The target is hydrogenase maturation factor HybG from Haemophilus influenzae.

Target sequence: MFRRSGQIVKIDENSLQLTTVDVCGVQREVNISLICTGNPADLLGKWVLVHVGFAMSVIDEDEAKKTQEALITMSQLEHEVGDFLGLNQK

Starting minibinder sequence: PSVPALVRRHRRLIRRVERHDRRRGMSEAEVRRHVAGQREALRTFAAAGYAADLQEVIAALERQL

All structures and outcomes here are computed predictions, and binding has not been measured.

What does G37L do in the binder's second helix? Computed binding goes down. The glycine only grazes target Q17, S33 and L34, and with leucine the binder cannot be placed reliably. There may be too little room for a large side chain where this helix passes the target, and G37 stays.

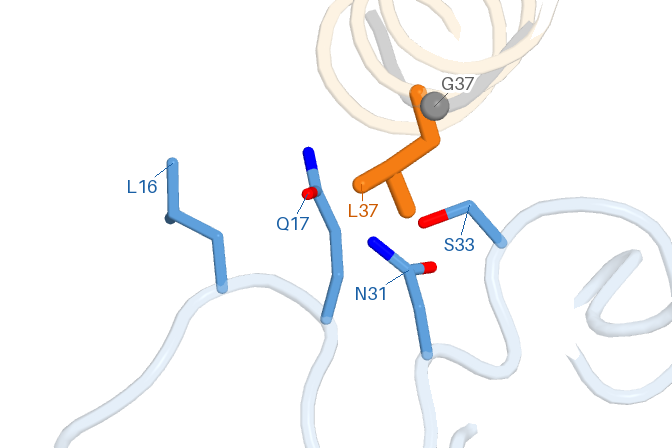
G37L laid onto the earlier design's pose, with the old residue in gray, the new one in orange and target L16, Q17, N31 and S33 in blue. Each close-up shows one of several predicted models, with close polar atoms joined by dashes; a bond that most other predictions lack is treated as absent in the text.

How does A41L fare, one turn along the same helix? This design is a poorer predicted binder and is set aside. The alanine's methyl group rests against target L34 and F54, whereas the leucine version has no dependable placement. Leucine matches those hydrophobic neighbours chemically, so its size is the likelier problem.

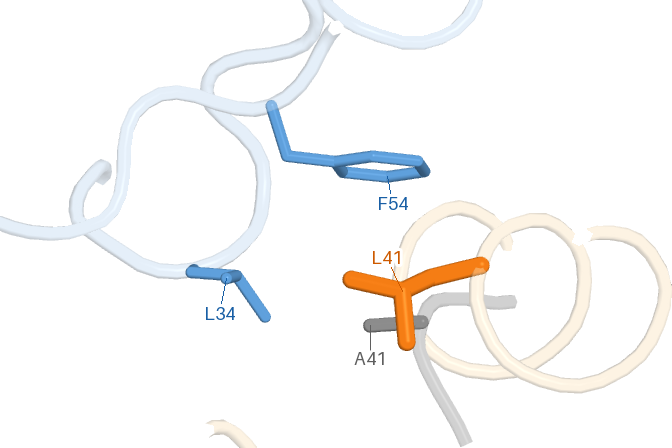
A41L beside target L34 and F54.

What happens with Q38F, also in helix 2? Predicted binding is about the same. The glutamine lightly brushes target S33 and L34, while the phenylalanine lies against L34. Binder E56 gains contact with target M56, but binder A41 loses its contact with target L34. The gains and the loss may cancel, and the starting sequence remains the working design.

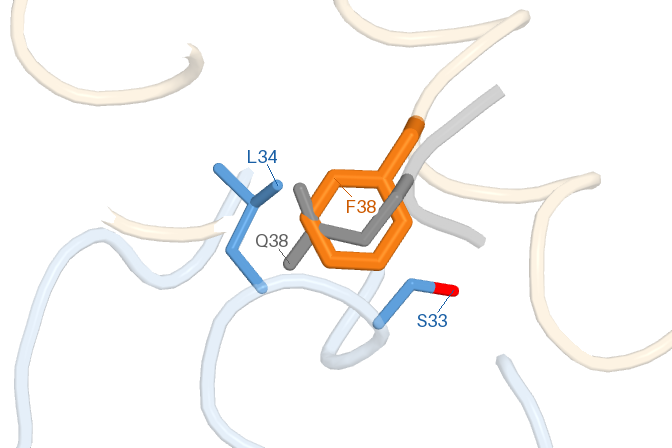
Q38F with target S33 and L34.

What is the effect of H34Y, earlier in helix 2? It is predicted to impair binding and is dropped. The histidine makes only glancing contact with target S33 and C36, and the tyrosine leaves the arrangement of the complex uncertain. A longer rigid side chain may fit poorly here.

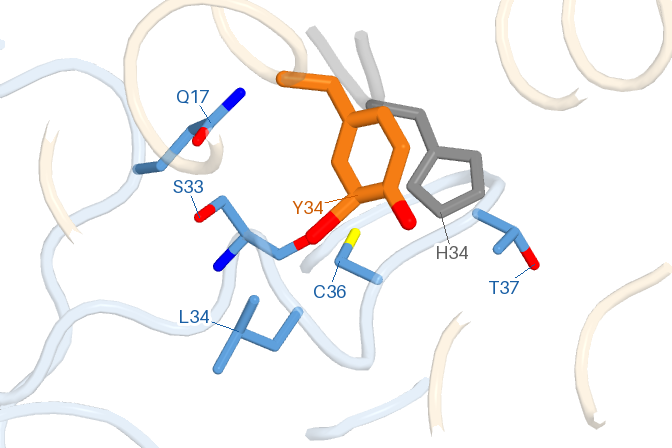
H34Y near target Q17, S33, L34, C36 and T37.

Does E56Q in helix 3 change anything? Computed binding holds roughly level, and the glutamate stays. It forms a salt bridge with target R3, which neutral glutamine cannot do. The new design's placement is uncertain, however, so the contacts cannot explain the even result or show that the charge is dispensable.

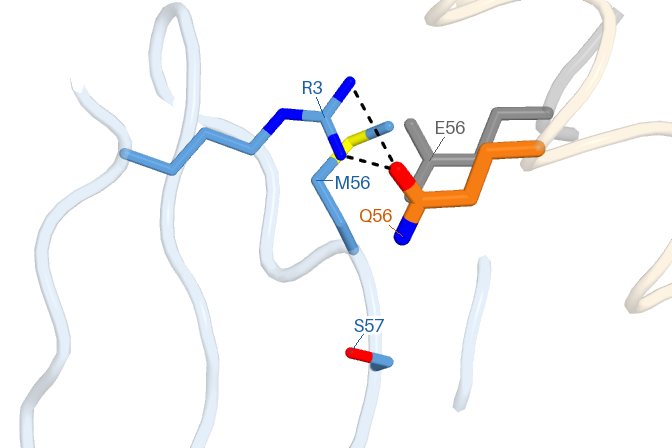
E56Q with target R3, M56 and S57.

What comes of H34M in helix 2? Computed binding goes up. Where the histidine skimmed the surface, methionine settles against target L16, S33 and C36. The binder also shifts: its R33 gains a hydrogen bond to the backbone of target E13 and contact with target N14, its Q38 leans on target S33, and its Y50 leaves target V52. A flexible hydrophobic chain plausibly follows this surface better than the ring of histidine or tyrosine. H34M enters the working design.

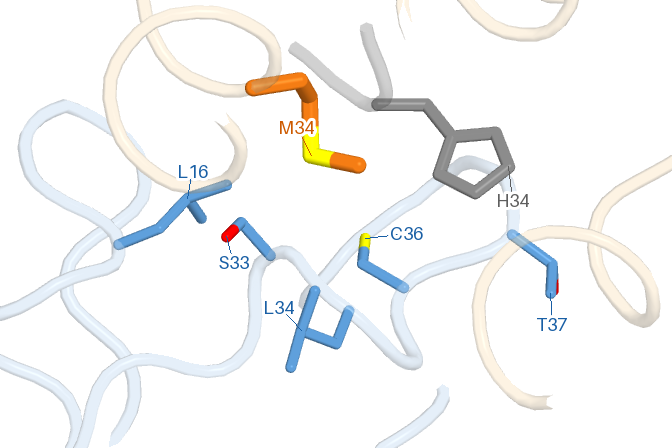
H34M among target L16, S33, L34, C36 and T37.

How does the pair E40M/F45M in helix 2 perform? It gives a far poorer predicted binder, and neither mutation is kept. In the working design, E40 lies against target F54, and F45 meets target H51, V52, F54 and M56. With both replaced, no reliable complex emerges. Losing the broad aromatic contact is a plausible cause, but the two effects cannot be separated.

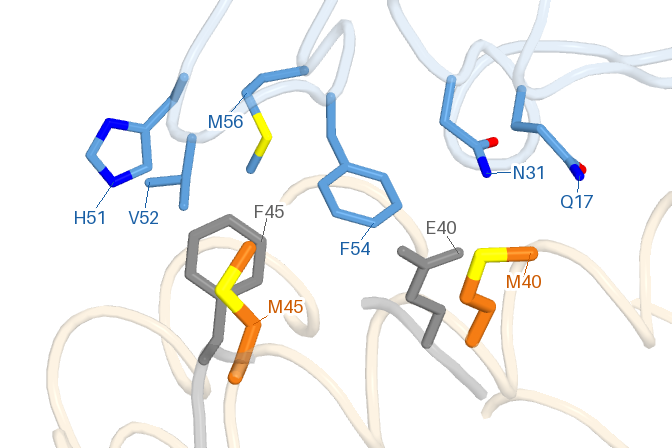
E40M/F45M with target Q17, N31, H51, V52, F54 and M56.

What about A41V in helix 2? Computed binding drops sharply, so the alanine stays. Its contacts with target L34 and F54 give way to an uncertain placement of the binder. Valine branches close to the backbone and suits a helix less well than alanine, which may add to the crowding suspected with leucine.

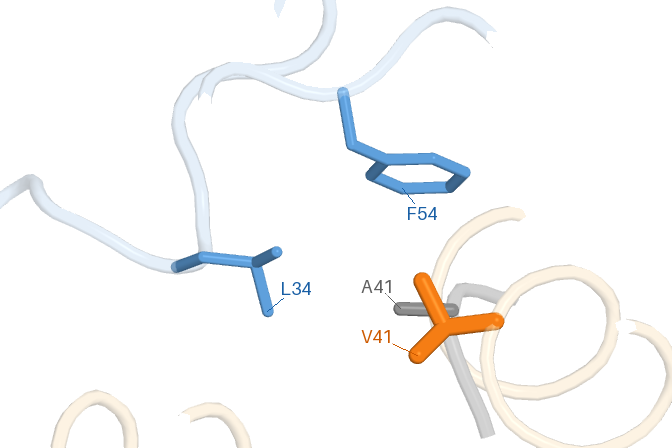
A41V beside target L34 and F54.

What does E30F do near the start of helix 2? It is predicted to improve binding. The glutamate touched target G38 in the starting design but has no lasting contact in the working design. Phenylalanine reaches target C36, G38 and P40, probably because a flat nonpolar ring covers this uncharged loop better than a carboxylate does. E30F is carried forward with H34M.

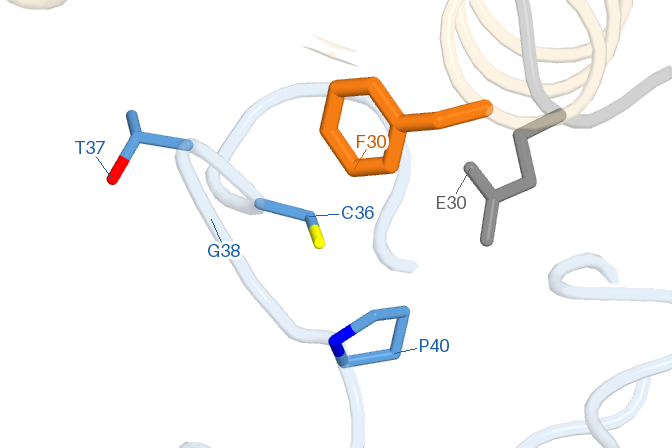
E30F with target C36, T37, G38 and P40.

How does the binder respond to L61P in helix 3? Its computed binding goes down steeply, and the mutation is discarded. The leucine makes hydrophobic contact with target L34, while the proline design cannot be positioned with confidence. Proline lacks the backbone hydrogen needed for helical hydrogen bonding, so it may distort the helix as well as remove that contact.

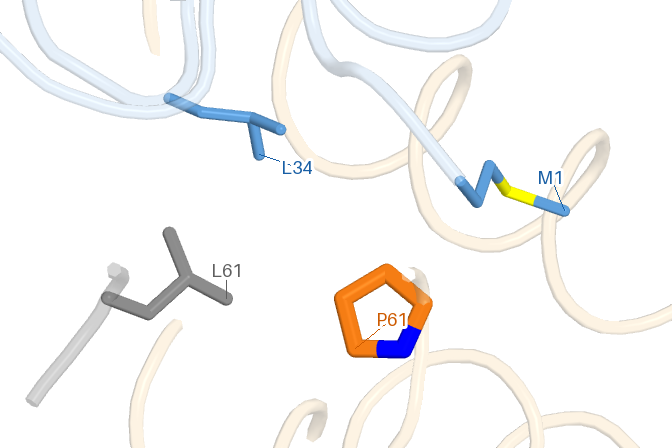
L61P laid onto the earlier design's pose, with target M1 and L34.

What follows from A5E/E56D, in helices 1 and 3? The result is a better predicted binder. Neither alanine nor glutamate at position 5 has a persistent contact with the target. At position 56, the shorter aspartate keeps the salt bridge to target R3 and gives up the glutamate's contact with target M56. These contacts do not explain the gain, and neither mutation can be credited alone. Both join the working design.

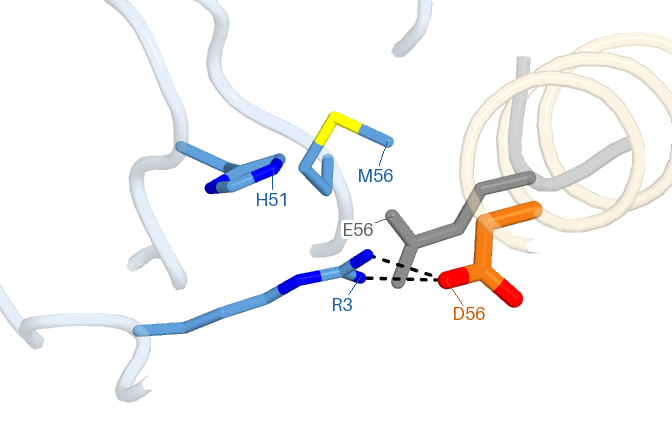
E56D with target R3, H51 and M56.

Where does A41I in helix 2 lead? It is predicted to impair binding severely and is not kept. Isoleucine retains the alanine's contact with target F54 but loses target L34. Binder A60 now touches that leucine, while binder R63 loses its hydrogen bond to the backbone of target M56. Together with the leucine and valine designs, this suggests that extra bulk at position 41 disturbs how the binder sits.

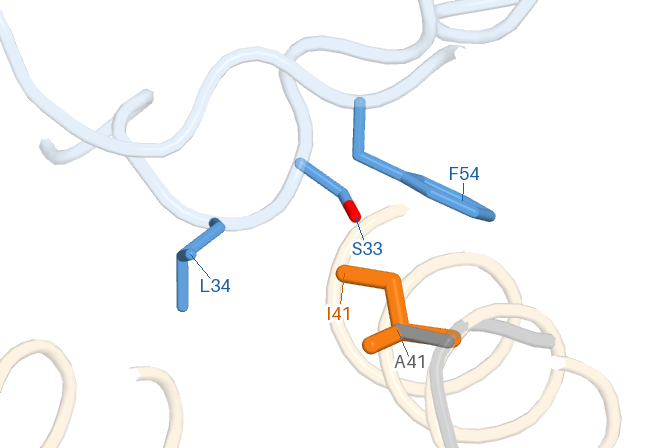
A41I near target S33, L34 and F54.

What is the outcome of A48R at the end of helix 2? Computed binding goes up by a large margin. The alanine has no regular partner on the target, whereas arginine reaches target V52. Binder R33 and M34 also gain contact with target Q17, and the backbone of binder G37 forms a hydrogen bond to target N31. No salt bridge appears for the arginine, so the benefit may come from its long reach and a closer seating of the helix. The working design takes on A48R.

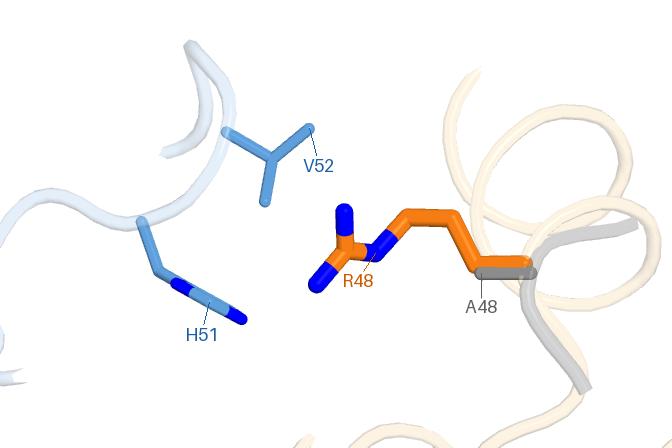
A48R beside target H51 and V52.

How does F45W in helix 2 compare? It makes a poorer predicted binder, and F45 stays. Tryptophan touches target H51, V52 and F54 just as phenylalanine does, but binder E40 loses contact with target F54. The larger ring may nudge the helix away without finding a new partner.

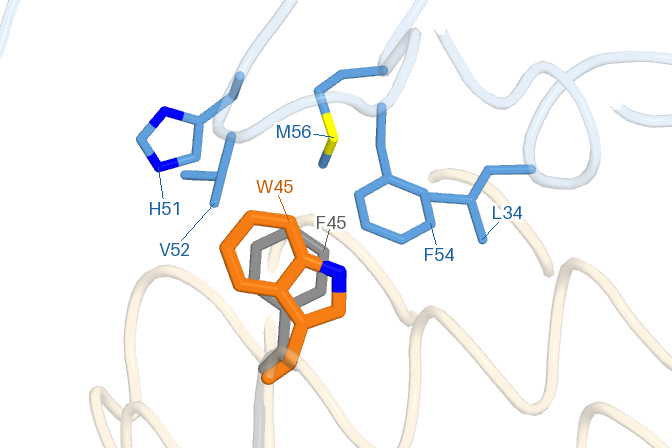
F45W among target L34, H51, V52, F54 and M56.

What does the combination F30Y/Q38M do in helix 2? Computed binding falls a long way, and both mutations are left out. Binder F30 covers target C36, T37 and G38, while binder Q38 now rests on target S33 and shares hydrogen bonds with it. The new design has no trustworthy placement. Tyrosine adds a hydroxyl that may be hard to accommodate, and methionine removes a hydrogen-bonding amide, so either or both could be responsible.

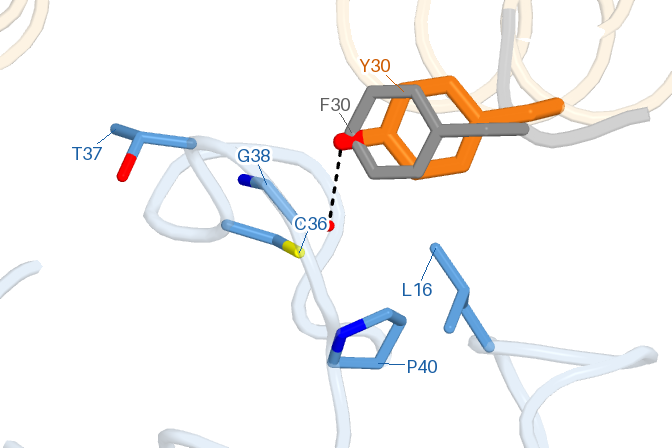
F30Y with target L16, C36, T37, G38 and P40.

What changes with R33F in helix 2? Predicted binding stays much the same, so the working design keeps R33. Both side chains lie along target S15, L16 and Q17. With phenylalanine, the arginine's hydrogen bond to the backbone of target N14 disappears, as does the one between binder G37 and target N31. Covering this loop may matter more than those bonds, or the ring may make up for them.

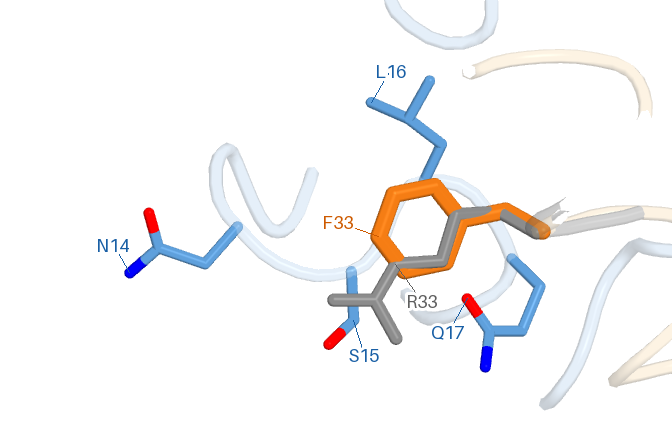
R33F alongside target N14, S15, L16 and Q17.

The best design overall carries A5E/E30F/H34M/A48R/E56D. It is a far better predicted binder than the start, and its interface is modelled with confidence.

Final sequence: PSVPELVRRHRRLIRRVERHDRRRGMSEAFVRRMVAGQREALRTFAARGYAADLQDVIAALERQL

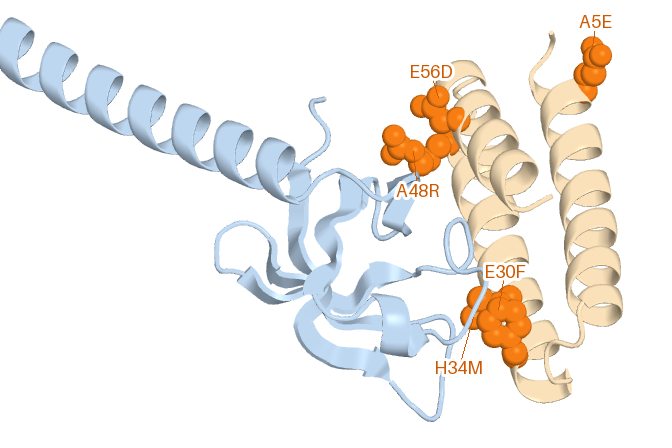
The whole final complex, with the target in pale blue, the binder in pale orange and the side chains that differ from the start as orange spheres.

Against HybG, the predictions favor a binder whose second helix carries most of the interface, with substantial side chains toward both ends. At one end, phenylalanine at position 30 covers the target's C36 to G38 loop, and flexible methionine at 34 fits among target L16, Q17, S33 and C36. Position 33 accepts either arginine or phenylalanine. At the other end, phenylalanine at 45 meets target H51, V52 and F54, and a long arginine at 48 reaches target V52.

Between these ends, the predictions favor small residues: glycine at 37, whose backbone bonds to target N31 and S33, and alanine at 41 against target L34 and F54. Glutamine at 38 hydrogen bonds with target S33, although phenylalanine does about as well there in the starting design. Helix 3 adds acidic D53 and D56 opposite target R3, and hydrophobic V57 and L61 against target L34.

The changes to avoid, on these predictions, are leucine at binder position 37, larger aliphatic side chains at 41, tyrosine at 34, tryptophan at 45 and proline at 61, along with the pairs E40M/F45M and F30Y/Q38M.